Designing a minibinder against a Streptomyces helicase-associated domain

The target was a helicase-associated domain-containing protein from Streptomyces, possibly just one domain of it. The site was a largely helical surface, with small and hydrophobic side chains bordered by glutamates and a neighbouring loop.

Target sequence: MLGNKPLEEPSAAPAAGRAARGRPSKAQQAFQRGLTALAQWVEREGARPVPCGHAEEIAVDGETDPVVVKLGVWISNIRARRDKLTQEQLEALRELGVERA

Starting binder, 87 residues: MKSEEEIKEIIEEYRREVEKAEKGGEKLTISVKQKIVKKIAKKFGSLREMLKLIRRFLRSSKVSREDRRLLIMMYVVIINIENEENN

Here is the predicted structure of the unmutated complex.
């Protein structure tokens, strides 16, 4: 049968529509928290490298206790997966010193 | 010149808003910082224009180390806002 619809796309639209509602996926939330923790580190420590075992606490809405980000591990994971990042994400990491320019 | 005056004003406004929030007992959560940055962006036209100005000065020798650290945080806050509102 033809005419099959070129269609399908299965849910092609969903990514766009759902992202527009402002509710981040787990991956987006993890990236946002990691980037915030990194910025907090840089604000305090400047150009010093983040130690591999470093954990950084950040304040998050709705949480009475700080959220702990394993920043050293997060940086390693981001570097290993850089081919999966957007250009905007890569640029942000470069500005914060994760990638040497 | 004028862009240097603009970035200095943005930095000072951010510093003032953060101090005001701290004196009011607010935790400086991601959401609170986003509110502050959005308030400042309204004065300067848009988040996108403010981001362009911040990026220009992140690497500039004309910005002190302390001011650059504030610019770095504002930069991240704007990126987080845009990622949530992505379009």
């Amino acid at each position: 049968m033809l005419g099959n619809k070129p269609l399908e796309e299965p849910s092609a639209a969903p990514a766009a529509g759902r992202a527009a509602r402002g509710r981040p996926s787990k991956a987006q939330q993890a990236f946002q928290r990691g980037l915030t923790a990194l910025a907090q580190w840089v604000e305090r420590e400047g150009a010093r490298p983040v130690p591999c075992g470093h954990a950084e606490e950040i304040a998050v809405d709705g949480e009475t206790d700080p959220v702990v980000v394993k920043l050293g591990v997060w940086i390693s994971n981001i570097r290993a997966r850089r081919d999966k990042l957007t250009q905007e994400q890569l640029e942000a990491l470069r500005e914060l010193g994760v990638e040497r320019a | 010149m004028k862009s240097e005056e603009e970035i200095k004003e943005i930095i000072e406004e951010y510093r003032r808003e953060v101090e005001k929030a701290e004196k009011g007992g607010e935790k400086l959560t991601i959401s609170v910082k986003q509110k502050i940055v959005k308030k400042i962006a309204k004065k300067f036209g848009s988040l996108r224009e403010m981001l362009k100005l911040i990026r220009r000065f992140l690497r500039s020798s004309k910005v002190s180390r302390e001011d650059r650290r504030l610019l770095i945080m504002m930069y991240v806050v704007i990126i987080n806002i845009e990622n949530e509102e992505n379009n």

Initially, the binder's fourth helix lay across target L35, A39, A92 and L96. Its third helix faced target E91 and E95, while binder T29 and S31 hydrogen-bonded to D61 in the target loop. Every structure and outcome here reflects a computational prediction of the interface, not a laboratory measurement.

Each trial mutated the parent sequence, meaning the best design up to that point. Mutations always refer to the binder.

Trial 1. R55L replaced a third-helix arginine that formed a salt bridge with target E91, and N87Q lengthened the terminal residue, which had no lasting contact. Benchmarked against the starting sequence, the variant ranked higher for predicted binding and became the parent. L55 rested against target E95, Q87 reached target P24, and binder Y75 gained a hydrogen bond to the backbone of target A92. These additions may have outweighed the lost salt bridge.

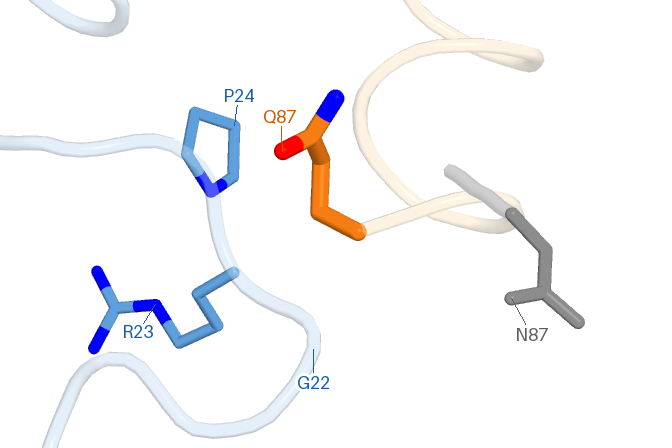
N87Q near target G22, R23 and P24, with the old binder overlaid on the new pose; close-ups show old side chains in gray, new ones in orange and target residues in blue. Throughout, dashed lines are the polar contacts of just the one model drawn; some don't hold up in repeat predictions, and the text doesn't count them.

Trial 2. Y75W and I79D altered the fourth helix, where Y75 lay against target A92, E95 and L96, and I79 grazed target Q32 and A92. For predicted binding, the pair was very harmful. The variant could not be placed reliably. Tryptophan may have been too bulky, or aspartate too costly to bury near a nonpolar surface.

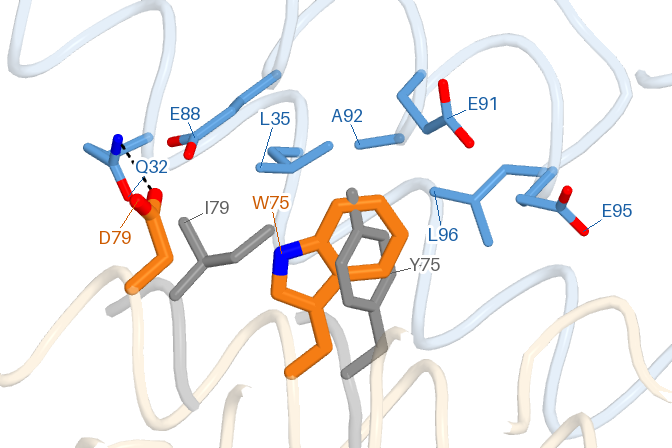
Y75W and I79D with target Q32, L35, A92, E95 and L96.

Trial 3. L58Y and M73Y put tyrosines where L58 brushed target E95 and M73 covered target A39, Q40 and E43. The result was a large loss of predicted affinity. No dependable binding arrangement emerged, perhaps because rigid rings fitted poorly where smaller or more flexible side chains had sat.

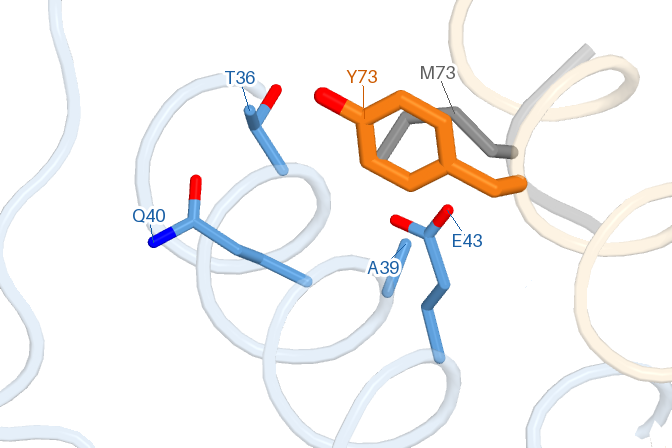
M73Y with target T36, A39, Q40 and E43.

Trial 4. I79F alone enlarged the residue that only skimmed target Q32 and A92. Against the parent, the variant ranked higher for predicted binding and was kept. F79 nestled among target F31, L35, E88, Q89 and A92. The ring probably filled space that isoleucine had left open, burying nonpolar surface on both partners.

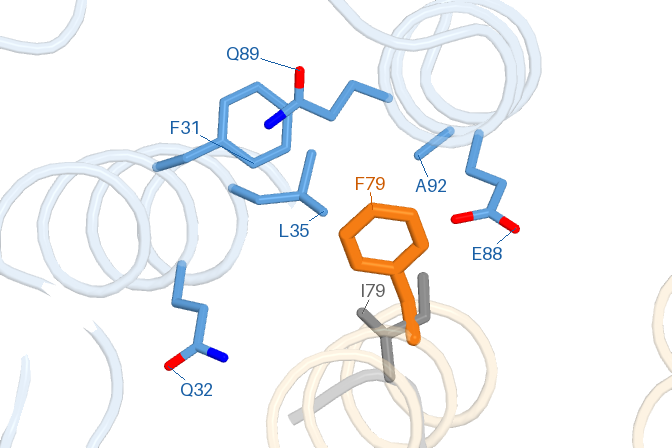
I79F with target F31, L35, E88, Q89 and A92.

Trial 5. R68S shortened a fourth-helix residue with no regular target contact, and Y75W again replaced the tyrosine bonded to the backbone of target A92. The combination was predicted to be very harmful to binding. Its placement was uncertain, as in trial 2. The shared tryptophan was the natural suspect, although it was never tested alone.

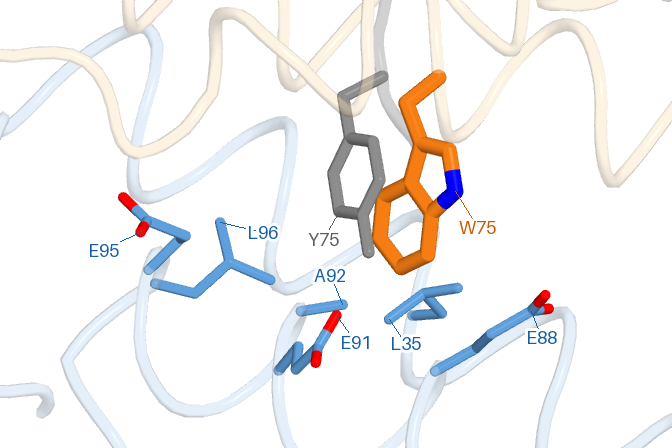
Y75W with target E91, A92, E95 and L96.

Trial 6. N83E and E84N changed the end of the fourth helix, where N83 lightly met target Q28 and Q32, and E84 target G22 and Q32. The variant gained predicted affinity and became the parent. Both new residues hydrogen-bonded to target Q32. E83 also touched target Q28, while N84 met target P24 and formed a backbone hydrogen bond with target G22. Better-matched polar groups at this edge plausibly explained the gain.

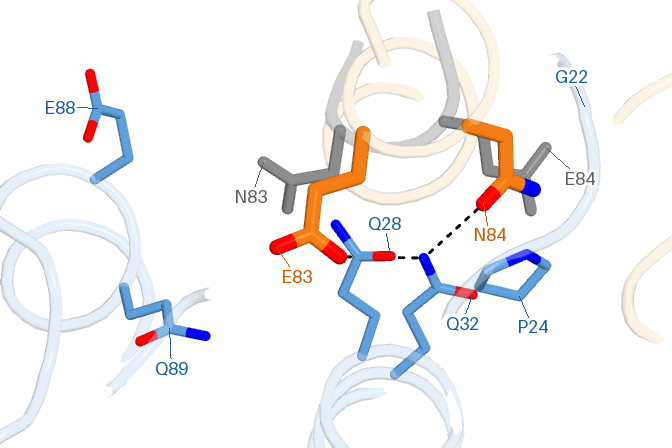
N83E and E84N with target G22, P24, Q28 and Q32.

Trial 7. S31G removed a second-helix side chain whose backbone bonded to target D61, and I72L reshaped a fourth-helix residue touching target A39 and L96. Compared with the parent, the variant ranked higher for predicted binding and was carried forward. G31 kept the backbone bond, L72 lay against target E95 and L96, and binder I30 regained a contact with target T36 lost in trial 6. Binder Y75 slipped off target L96, so the contacts did not clearly explain the gain.

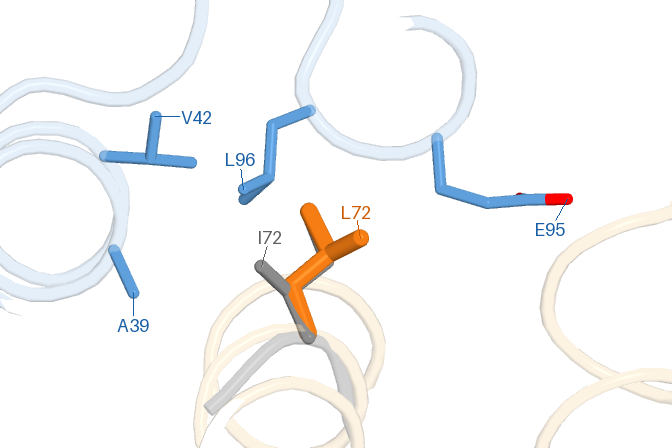
I72L with target A39, V42, E95 and L96.

Trial 8. K27G changed a loop residue with no stable contact, F79V shrank the ring seated beside target F31 and L35, and N80K replaced a hydrogen-bond partner of target T36. For modelled binding, the set was severely harmful. No trustworthy complex was obtained. Valine probably could not fill the ring's space, and lysine may have suited target T36 poorly.

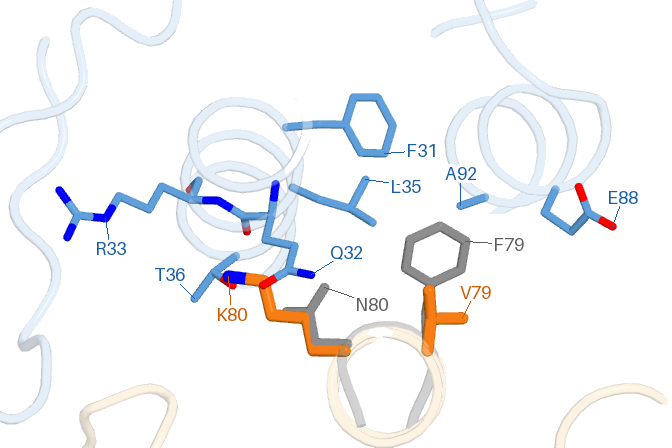
F79V and N80K with target F31, Q32, L35 and T36, the variant overlaid on the earlier design's pose.

Trial 9. M73F replaced the methionine on target A39 and Q40, and Y75H the tyrosine on target A92 and E95. Predicted affinity fell sharply. F73 kept the methionine's contacts and added target E43, but H75 only grazed target A92, E95 and L96. The smaller, more polar ring may have left that patch poorly covered.

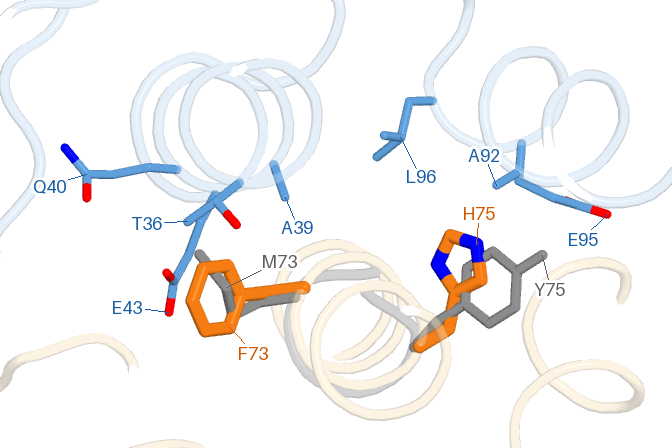
M73F and Y75H with target A39, Q40, E43, A92 and E95.

Trial 10. L28Q and L70F changed residues just within reach of target A59 and E43, respectively, and M73L replaced the methionine on target A39 and Q40. Benchmarked against the parent, the variant ranked lower for predicted binding. Q28 remained marginal, F70 made no consistent contact, and L73 traded target Q40 for E43. Branched leucine may have followed this surface less well than methionine.

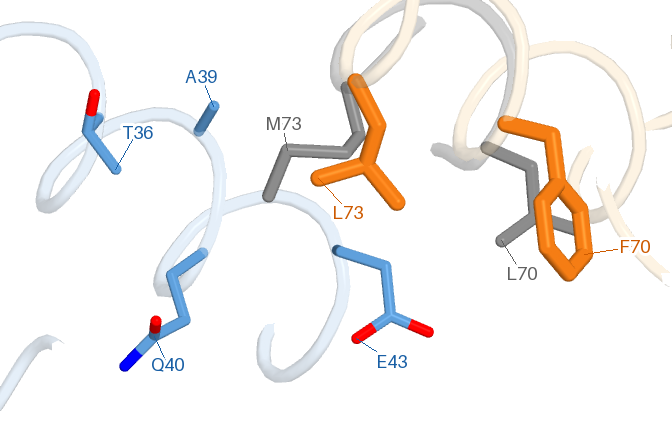
M73L and L70F with target A39, Q40 and E43.

Trial 11. I30L, G31A and L70K were combined. I30 had touched target T36 and paired its backbone with that of target A59, G31 had bonded to target D61, and L70 had brushed target E43. For predicted binding, the trio was harmful. K70 gained a salt bridge with target E43 and A31 touched target D61, but both backbone hydrogen bonds disappeared and L30 sat loosely. A weaker hold on the loop was the likely cost.

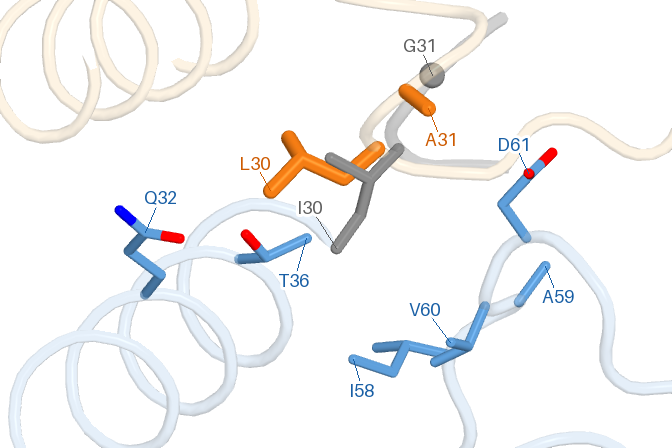
I30L and G31A with target T36, A59, V60 and D61.

Trial 12. L55Y and L58I changed the leucines facing target E95, and E83R reversed a charge that by then only skimmed target Q28 and Q32. The variant showed a large loss of predicted affinity. Yet Y55 hydrogen-bonded to target E91, R83 bonded to target Q28 and touched E88, and I58 stayed peripheral. These contacts did not account for the loss.

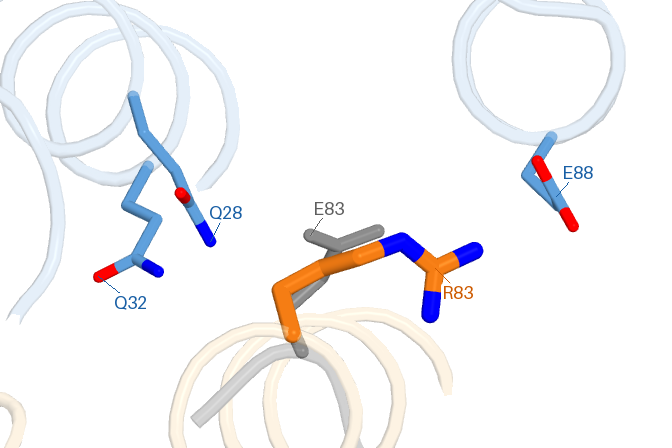
E83R with target Q28, Q32 and E88.

Trial 13. K27R changed the loop lysine that had no steady partner, and M73R put a charge where methionine covered target A39 and Q40. Against the parent, the variant ranked lower for predicted binding. R27 hydrogen-bonded to the backbone of target E63. R73 formed a salt bridge with target E43 but left A39 and Q40, suggesting that the ion pair did not repay the lost packing.

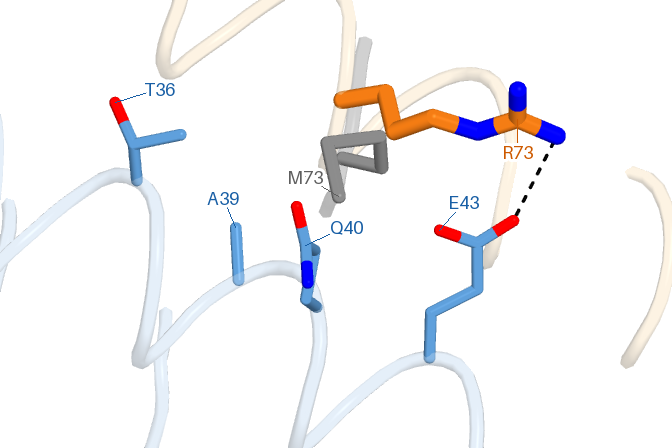
M73R with target A39, Q40 and E43.

Trial 14. L72V shortened the leucine on target E95 and L96, and Y75K replaced the ring on target A92 and E95. The pair was harmful to predicted binding. V72 retained only target L96. K75 touched target A92, formed a salt bridge with E95 and bonded to the target backbone at E91 and R94. Polar bonds again seemed a poor substitute for broad packing.

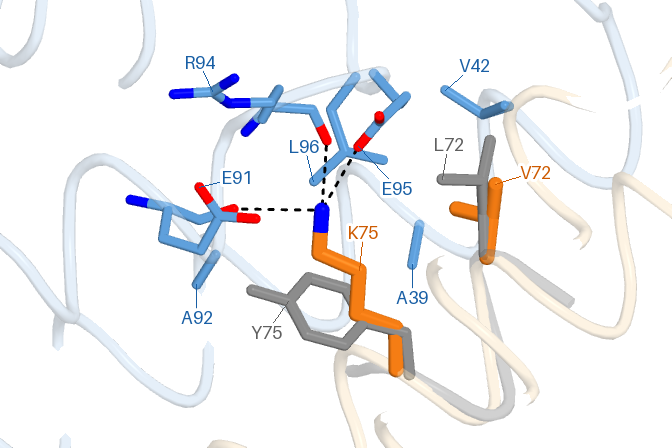
L72V and Y75K with target E91, A92, R94, E95 and L96.

Trial 15. R69V, M73S and F79Q altered the fourth helix where it met, respectively, target E43, target A39 and Q40, and the target patch around F31 and L35. Predicted affinity dropped steeply. The binder found no convincing position, probably because so much contact surface had been removed at once.

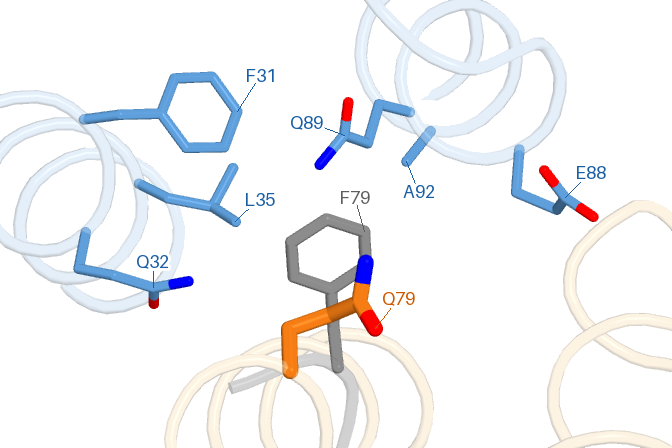
F79Q with target F31, L35, E88, Q89 and A92.

Trial 16. L55R, L58F and L72V changed the leucines around target E95, of which L58 only brushed it and L72 also reached target L96. Benchmarked against the parent, the variant ranked far lower for predicted binding. The binder shifted: R55 paired with target E88, F58 met target E91 and A92, and V72 added target A92. Binder T29 lost target V60 and D61, so the new contacts apparently came at the loop's expense.

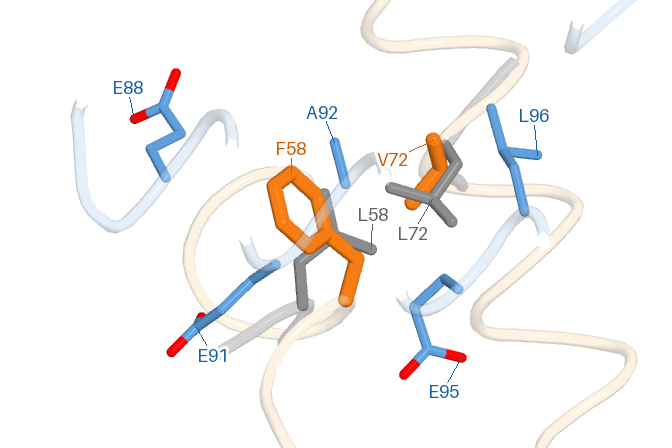
L58F and L72V with target E91, A92, E95 and L96, the old binder overlaid on the new pose.

Trial 17. I30Q made a polar residue of the isoleucine contacting target T36 and A59, and N84D charged the asparagine bonded to target Q32. For predicted binding, the pair was very harmful. The contacts with target T36 and Q32 survived, but the backbone bond to target A59 did not. As in trial 11, loosening the loop may have mattered, though the new charge could also have contributed.

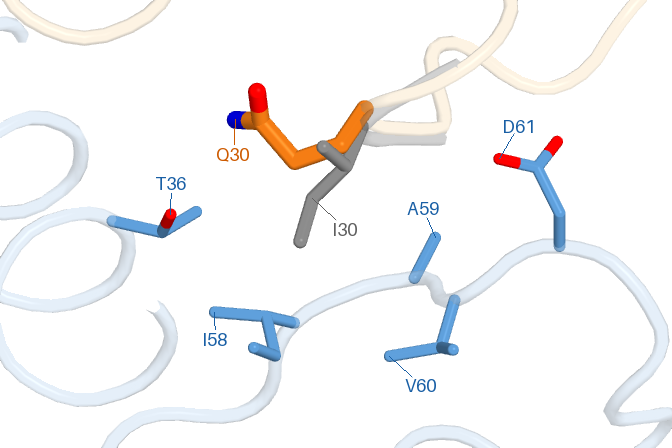
I30Q with target T36, I58, A59 and D61.

Trial 18. E22R in the first helix and K27R in the loop changed residues without lasting target contacts, and V76A trimmed a fourth-helix valine touching target L35, A39 and L96. The variant gained predicted affinity and became the parent. R22 stayed clear of the target, R27 again bonded to the backbone of target E63, and A76 kept only target L35. Binder N80 gained a bond to the backbone of target Q32, so the helix may have settled closer. The reappearance of R27 also pointed to M73R as the liability in trial 13.

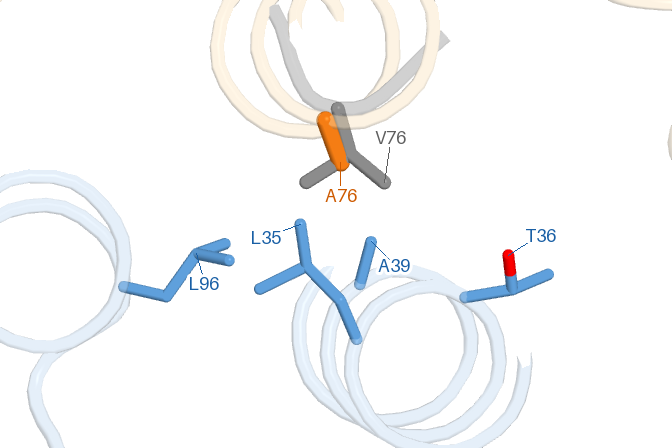
V76A with target L35, T36, A39 and L96.

The trial 18 variant was the best overall, ranking far above the start for predicted binding, with a confidently modelled interface. It carried E22R, K27R, S31G, R55L, I72L, V76A, I79F, N83E, E84N and N87Q.

Final sequence: MKSEEEIKEIIEEYRREVEKARKGGERLTIGVKQKIVKKIAKKFGSLREMLKLILRFLRSSKVSREDRRLLLMMYAVIFNIEENENQ

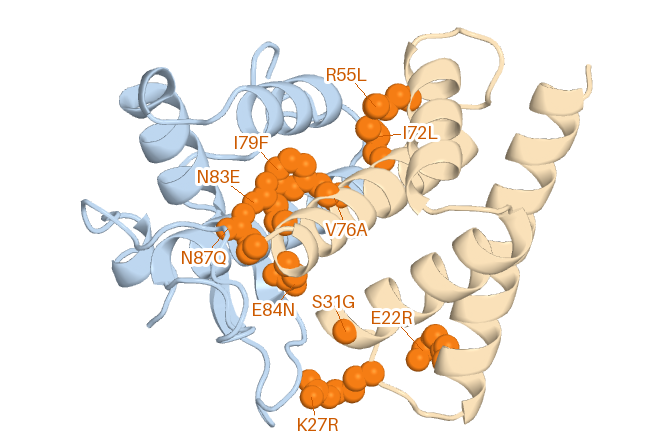
The final complex, with the target in pale blue, the binder in pale orange and side chains that differ from the start as orange spheres.

The predictions favored an interface carried by the binder's fourth helix. The clearest preference was phenylalanine at 79, against target F31, L35 and A92, since only that mutation was tested alone. The best design also had tyrosine at 75 and leucine at 72 along the target's A92–L96 stretch, flexible methionine at 73 over target A39 and Q40, and a small residue at 76.

Around that core, the predictions favored binder N80 and N84 for hydrogen bonds near target Q32 and T36, and binder R27, T29, I30 and G31 for holding the target loop, largely through backbone bonds. Binder L55 and R59 met the acidic edge at target E91 and E95. The predictions argued against small or polar residues at 79, replacing Y75, M73 or I30, and giving up packing or loop contacts for an extra salt bridge, though these cautions all came from combined mutations.